Fitting a nanobody to a bacterial RNA phosphodiesterase

The surface this nanobody covered was a stretch of beta strands and neighboring loops on a bacterial RNA 2',3'-cyclic phosphodiesterase. The strands offered aromatic rings, arginines and histidines, while the loops added lysines, acidic side chains and exposed backbone.

The target sequence: MNESLRLFFAIEVPEETRNEIARFGETLDRSWKPSRPGQLHITLAFMGAVPPEELEKVMKAGEEAASRLAGFSVSLSDTEVFPETGEPRVLYAQVDGGQPLFDLATNLRQQLASLADNKKVKPHLTLARNRGVRSARRVLRKFRGNWEVAEFVLFKSVLTSDGANHEALQRFKLSGTAG

The starting nanobody sequence: QVQLQESGGGLVQAGGSLRLSCAASGRTSSIYWMGWYRQAPGKEREFVATIHRRRGANYADSVKGRFTISRDNAKNTVYLQMNSLKPEDTAVYYCAAVDDSDGFFEHDGPDEYPYWGQGTQVTVSS

Predicted structure:
Amino acid sequence: MNESLRLFFAIEVPEETRNEIARFGETLDRSWKPSRPGQLHITLAFMGAVPPEELEKVMKAGEEAASRLAGFSVSLSDTEVFPETGEPRVLYAQVDGGQPLFDLATNLRQQLASLADNKKVKPHLTLARNRGVRSARRVLRKFRGNWEVAEFVLFKSVLTSDGANHEALQRFKLSGTAG
Amino acid sequence: QVQLQESGGGLVQAGGSLRLSCAASGRTSSIYWMGWYRQAPGKEREFVATIHRRRGANYADSVKGRFTISRDNAKNTVYLQMNSLKPEDTAVYYCAAVDDSDGFFEHDGPDEYPYWGQGTQVTVSS
């Protein structure tokens, strides 16, 4: 048995945008389970099996990445589903943060390549998950969420019978210079 | 597109053992995580165990020490060895997988994976 940590770096979603998403979630039919407002985030890097002795390496990667990048804007746009074909499993909003968002996610994933999933960067915000019924429908919506990102967070994720609980372990302020 | 087929479920007395298998087919070369979730009647699907293609595994607290997940990458198959079974383990067990083909990544709850099998019933009698 492995005593690994489930860790991820993410950008938090401001209260106004969380409220917009919550109102949208109330309009979804019963095939979708809306994300709870406290679970809304934009994942930068996920490390599903981190040995506890490597936590310091993860935190140092966060500090290094934060030192290279100034604050930047993100916005939400159209909804999409994953997978794109077949039965939808996840309903998400597309996230546009330009090159800074891609650079941040890429930097973290490259520094932590031995620990993080090294996938193509696809910024998104999960809105709802399929409750397990095959009749879940695609939903079209544009969100107005637009905000400045000044920090990102290292979370520990614990899966419980009541869903995932995320504990903030450290916050990293973006302290680089633009350009 | 990834297809997942579970097998190995059945009826067992409390304290017994079962071994579940899940074979993946289709575009399997990029599967990063495979795992098991379960759903008891009237309850939401819950996490059981997951395993990385090349790294370690995670377990729900309720199964630690009793269940072991393993993976044969050559066969694209994941296994769940379930020992010391309890009536509370009674559920439909679903295999799930995540690949890197779409760049998508999800981790917010029990349904973290885009690909799911049809499930296999495990029933533990007291």

All structures and outcomes here were computed, with each variant judged at its predicted interface, and none was measured. Residues are numbered sequentially along each chain, without an antibody numbering scheme. Each step made one substitution in the current lead, the best design so far, within one of the binding loops CDR1, CDR2 and CDR3. The starting design had no reliable placement on the target.

The first step changed glutamate 112 to valine in CDR3, and the computed result was weaker binding. A negative charge gave way to a short, branched hydrocarbon, but neither version could be placed with confidence, so no contact explained the loss. The starting design remained the lead.

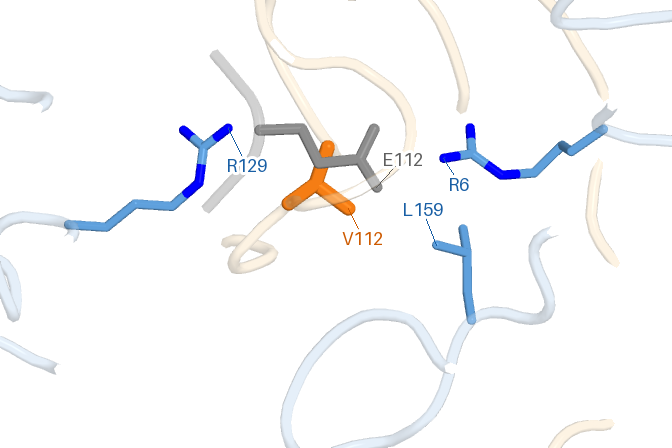
Glutamate 112 to valine, with the old side chain in gray, the new one in orange and target Arg6, Arg129 and Leu159 in blue. The close-ups each come from a single predicted structure, whose polar contacts are dashed; a bond that most other predictions lack is treated as absent in the text.

With tryptophan 33 changed to threonine in CDR1, the nanobody was predicted to be an inferior binder. Losing a broad aromatic ring may have removed useful packing surface, although the position of the nanobody was too uncertain to tell. Trp33 stayed.

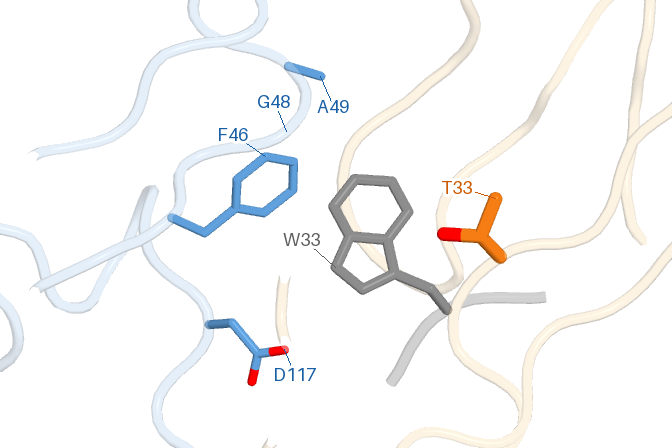
Tryptophan 33 to threonine, with target Phe46, Gly48, Ala49 and Asp117.

The verdict on aspartate 102 to leucine, in CDR3, was little change in predicted binding. Trading a charge for a hydrophobic group of similar size left the complex unsettled, and the substitution was not kept.

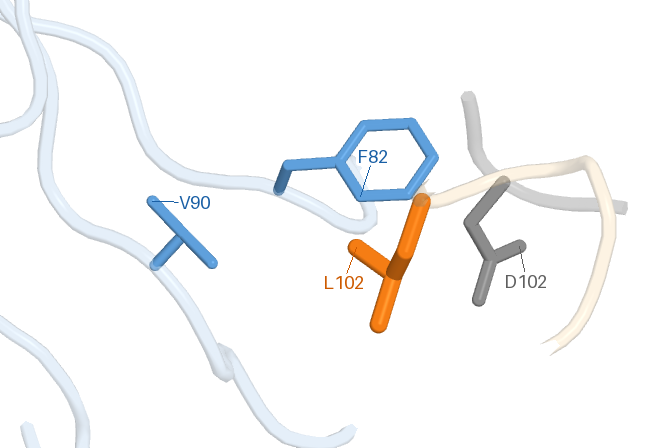
Aspartate 102 to leucine, with the old binder overlaid on the new pose beside target Phe82 and Val90.

For glycine 56 to threonine, in CDR2, the computation gave weaker binding. Glycine allows backbone turns that threonine resists, which could have mattered here, but there were no dependable contacts to check. Gly56 was retained.

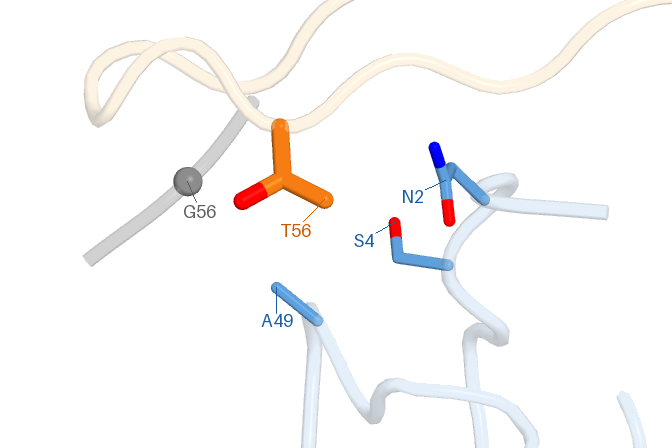
Glycine 56 to threonine, with target Asn2, Ser4 and Ala49.

Changing phenylalanine 105 to threonine in CDR3 was expected to give a roughly equivalent binder. With neither design docked convincingly, this said little about what the ring could do in a well-formed interface. The lead kept Phe105.

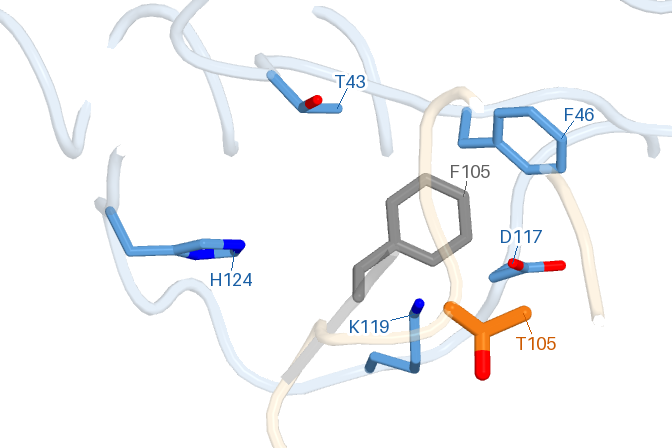
Phenylalanine 105 to threonine, with target Thr43, Phe46, Asp117, Lys119 and His124.

Proline 114 to alanine, in CDR3, came out with poorer predicted binding and was dropped. Removing proline's ring may have loosened the loop, though the binding geometry remained unresolved.

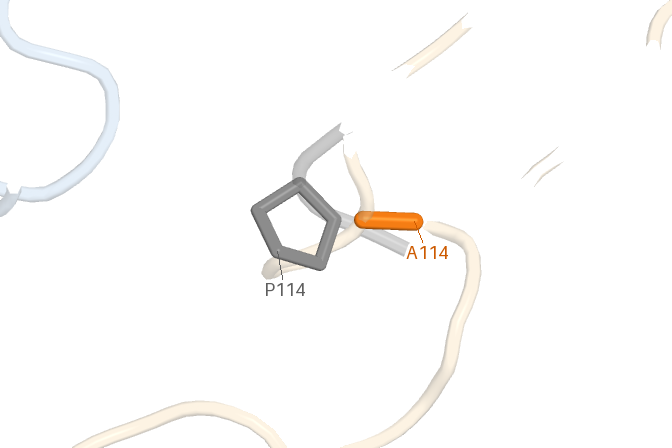
Proline 114 to alanine, with the old binder overlaid on the new pose and no target residue near enough to draw.

Computed binding was weaker for tyrosine 115 to leucine, at the end of CDR3. Leucine preserved hydrophobic bulk without the flat ring or hydroxyl, but no trustworthy complex showed whether either mattered. The starting design was still the current lead.

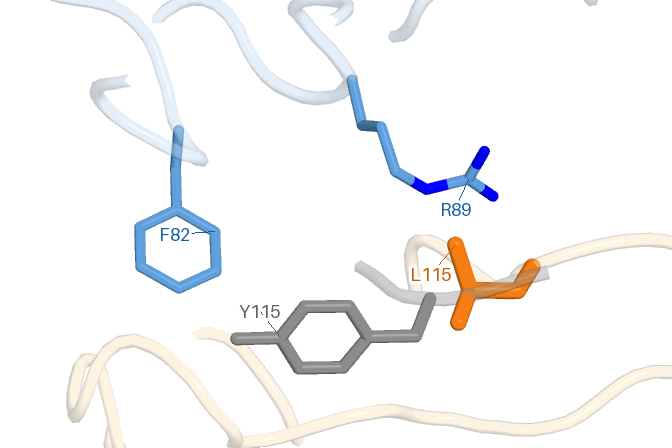
Tyrosine 115 to leucine, with target Phe82 and Arg89.

With threonine 50 changed to tyrosine in CDR2, the nanobody was predicted to be a superior binder, and it now took up a well-defined position. Tyr50 lay against target Arg6 and hydrogen bonded to the backbone of target Gly48. An aromatic ring is a good partner for arginine, and tyrosine holds its hydroxyl much farther out than threonine does, so the added reach probably helped anchor the complex. This variant became the current lead.

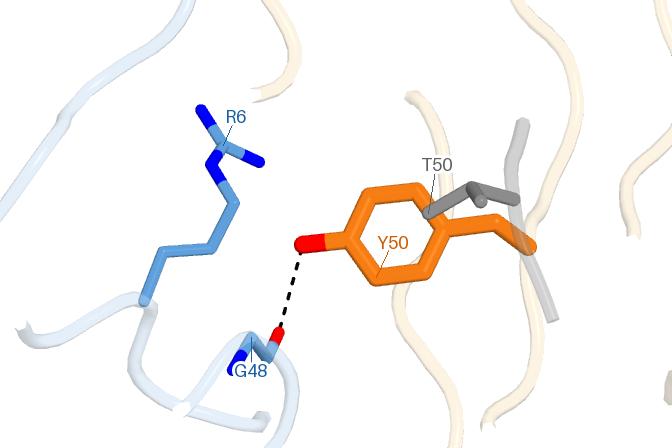
Threonine 50 to tyrosine, with target Arg6 and Gly48.

The result for glycine 103 to proline, in CDR3, was greatly improved predicted binding. Glycine had only grazed target His124, whereas proline nestled against target Phe82 and Lys122. Binder Phe104 also gained contact with that lysine, and binder Asp108 formed a salt bridge to target Arg6. Proline supplies a nonpolar ring and restricts the backbone, so it plausibly both filled space and positioned its neighbors. Pro103 joined Tyr50 in the lead.

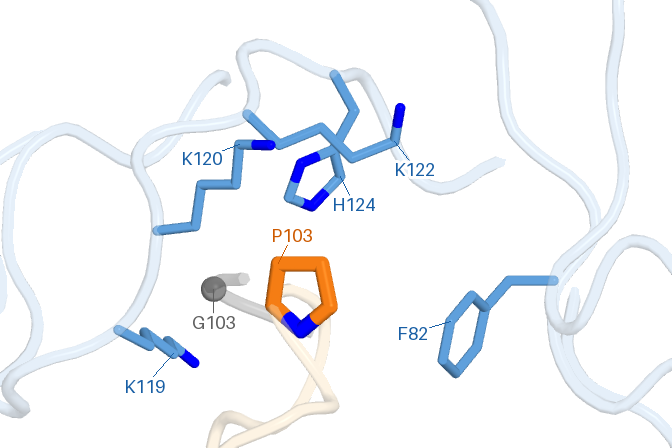
Glycine 103 to proline, with target Phe82, Lys119, Lys120, Lys122 and His124.

For tyrosine 32 to alanine, in CDR1, computed binding was essentially unaltered. The tyrosine had rested on target Asp117, while alanine made no lasting contact, and binder Glu106 lost its backbone hydrogen bond to target Arg6. These losses apparently cost little, but the lead stayed as it was.

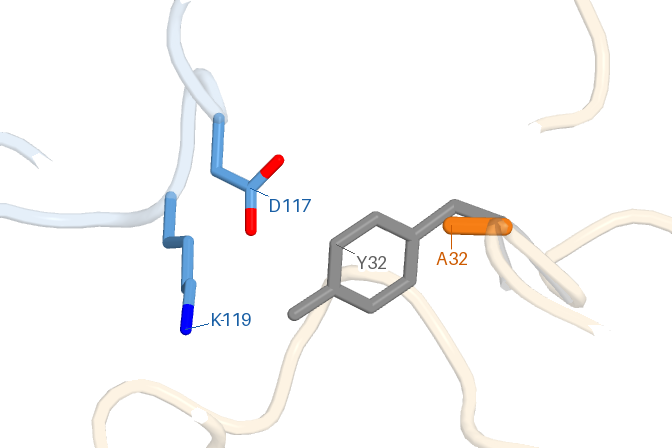
Tyrosine 32 to alanine, with target Asp117 and Lys119.

Changing tyrosine 32 to asparagine gave an equivalent binder in the prediction. Asparagine also failed to hold the contact with target Asp117, which instead formed a salt bridge with binder Arg55. That may have offered some compensation, though alanine had done as well without it. Tyr32 was kept.

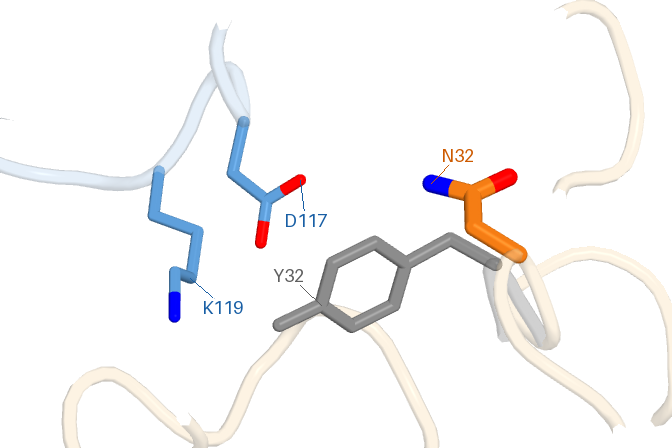
Tyrosine 32 to asparagine, with target Asp117 and Lys119.

Glutamate 112 to aspartate left predicted binding about the same. Both CDR3 residues lay against target Arg129, formed a salt bridge with it and hydrogen bonded through their backbone to target Arg89. Meanwhile, binder Asp108 switched its salt bridge from target Arg6 to target Arg129. Taken with the earlier valine result, this suggested that charge mattered more than length at position 112. The lead retained glutamate.

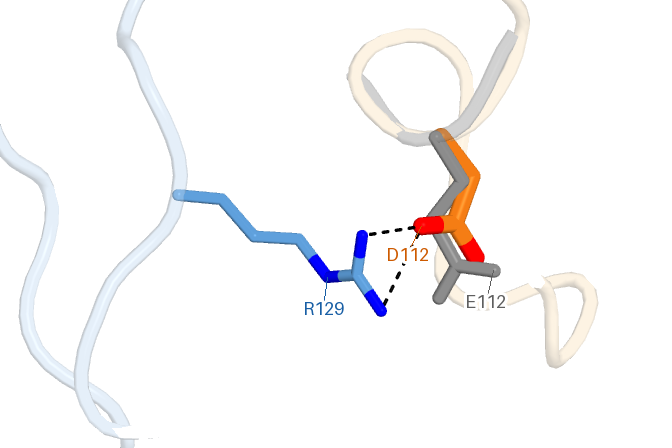
Glutamate 112 to aspartate, with target Arg129.

For histidine 107 to glycine, in CDR3, the computation gave tighter binding. The backbone hydrogen bond to target Arg6 survived, but histidine's contact with target Phe46 disappeared. Binder Trp33 and Phe105 now both pressed against that ring, and binder Asp108 gained a hydrogen bond to target His166, although binder Tyr50 no longer packed against target Arg6. Removing the side chain seemed to make room for better partners around target Phe46. Gly107 was carried forward with Tyr50 and Pro103.

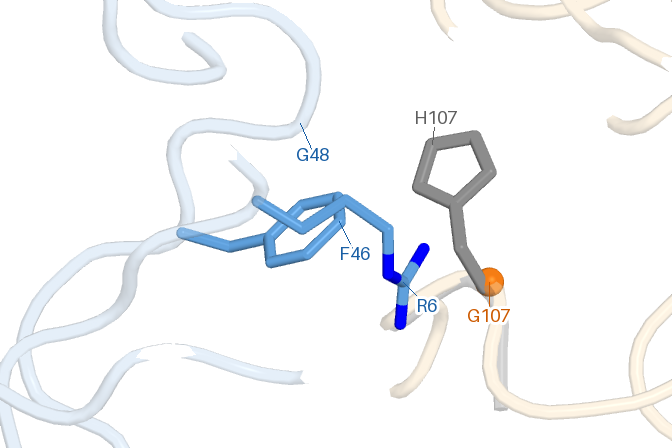
Histidine 107 to glycine, with target Arg6, Phe46 and Gly48.

With phenylalanine 105 changed to valine, the nanobody was predicted to be a far inferior binder. Phenylalanine had sat against target Phe46, whereas valine only brushed that residue and target Lys119. Binder Glu106 lost its backbone hydrogen bond to target Arg6, binder Asp108 lost its salt bridge to the same arginine, and binder Arg55 stopped packing against target Ser114. New contacts from binder Tyr50 to target Arg6 and binder Glu106 to target His124 did not make up for this. The ring had seemed dispensable in the poorly placed starting design, so its value probably depended on the interface around it. Phe105 stayed.

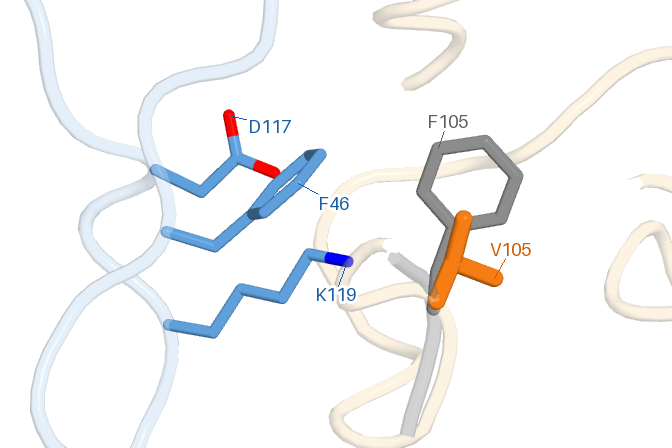
Phenylalanine 105 to valine, with target Phe46, Asp117 and Lys119.

The verdict on tyrosine 32 to tryptophan was no real change in predicted binding. In the current lead, tyrosine touched target Asp117 and Lys119 and hydrogen bonded to the backbone of target Asn118. Tryptophan leaned on target Asp117 and Asn118, while binder Asn58 exchanged packing against target Ser4 for a hydrogen bond. Small, polar and large replacements had now all been tolerated here, and none was adopted.

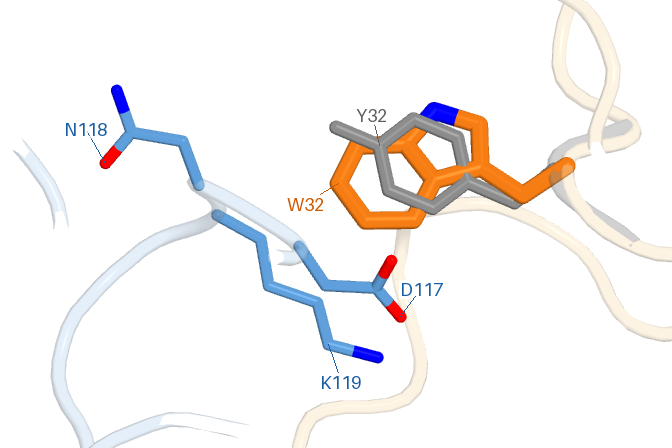
Tyrosine 32 to tryptophan, with target Asp117, Asn118 and Lys119.

For glutamate 106 to tryptophan, in CDR3, computed binding was much weaker. Tryptophan kept the backbone hydrogen bond to target Arg6 and lay against target Thr43 and Phe46, but glutamate's hydrogen bonds to target His41 and Thr43 were gone. This polar spot appeared to need a hydrogen bond acceptor, a role that a carboxylate fills well and a bulky indole does not. The lead kept Glu106.

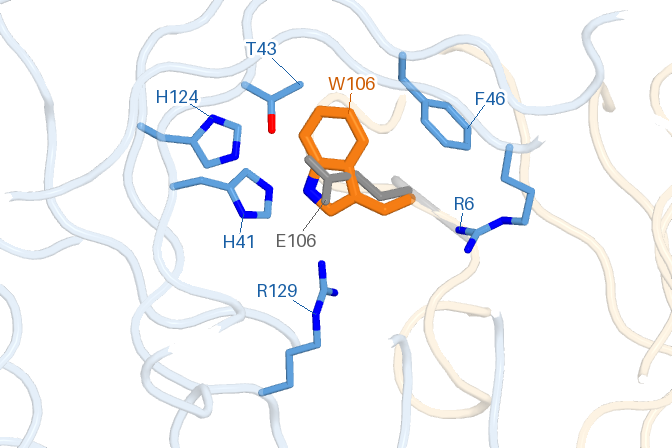
Glutamate 106 to tryptophan, with target Arg6, His41, Thr43, Phe46, His124 and Arg129.

Changing phenylalanine 105 to isoleucine was predicted to make a far poorer binder, and the lead was unchanged. Isoleucine still reached target Phe46, but binder Asn58 lost its packing against target Ser4 and Arg6, as did binder Asp102 against target Phe82. Binder Glu46, Tyr50 and Glu106 gained contacts with target Ser161, Arg6 and His124, respectively, without rescuing the result. Hydrophobic contact alone was apparently not enough. Both valine and isoleucine branch close to the backbone and lack a flat face, and either feature could have disturbed the fit.

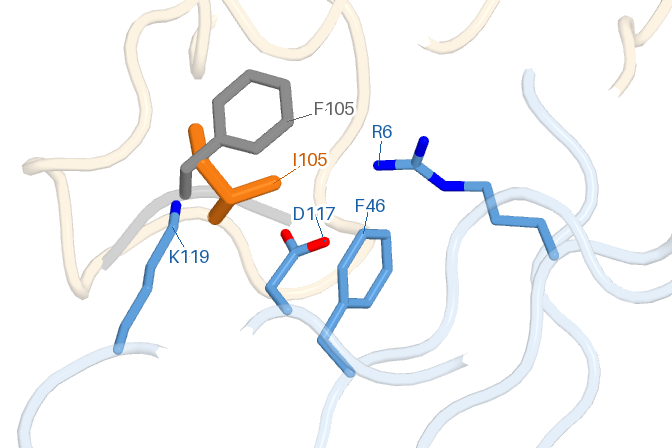
Phenylalanine 105 to isoleucine, with target Arg6, Phe46, Asp117 and Lys119.

The best design of the series combined threonine 50 to tyrosine, glycine 103 to proline and histidine 107 to glycine. It ranked far above the start in predicted binding, and its interface was modeled with confidence.

Its sequence: QVQLQESGGGLVQAGGSLRLSCAASGRTSSIYWMGWYRQAPGKEREFVAYIHRRRGANYADSVKGRFTISRDNAKNTVYLQMNSLKPEDTAVYYCAAVDDSDPFFEGDGPDEYPYWGQGTQVTVSS

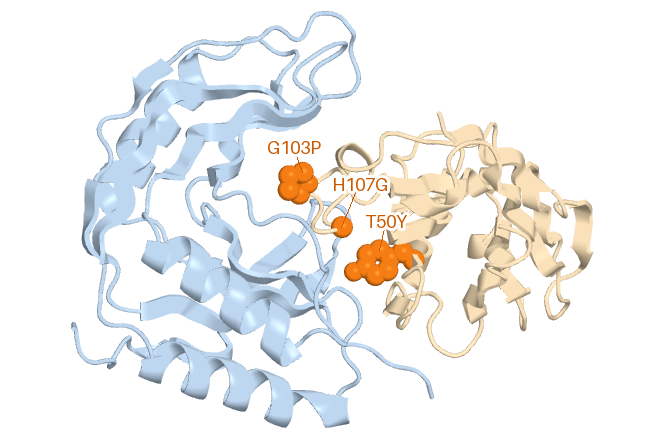
The whole final complex, with the target in pale blue, the binder in pale orange and the side chains that differ from the start as orange spheres.

Against this target, the predictions favored a CDR3 that matched rings with rings and polar groups with acids. Binder Pro103 and Phe104 covered the patch around target Phe82 and Lys122. Binder Phe105 and, from CDR1, Trp33 met target Phe46, with glycine at binder position 107 apparently leaving them room. Binder Glu106 hydrogen bonded to target His41 and Thr43, binder Asp108 paired with target Arg6, and either acid at binder position 112 paired with target Arg129. In CDR2, the predictions favored Tyr50, which in the final model hydrogen bonded to target Arg6 and the backbone of target Gly48. Binder Phe104 and Asp108 were never varied, so their roles rested on contacts alone.

Binder position 32 accepted every replacement tried, despite touching the target. The clearest things to avoid in the predicted complex were a branched aliphatic side chain at binder position 105 and tryptophan in place of Glu106. The predictions also favored keeping binder Trp33, Gly56, Pro114, Tyr115 and the charge at 112, although those comparisons came from designs whose placement on the target was uncertain.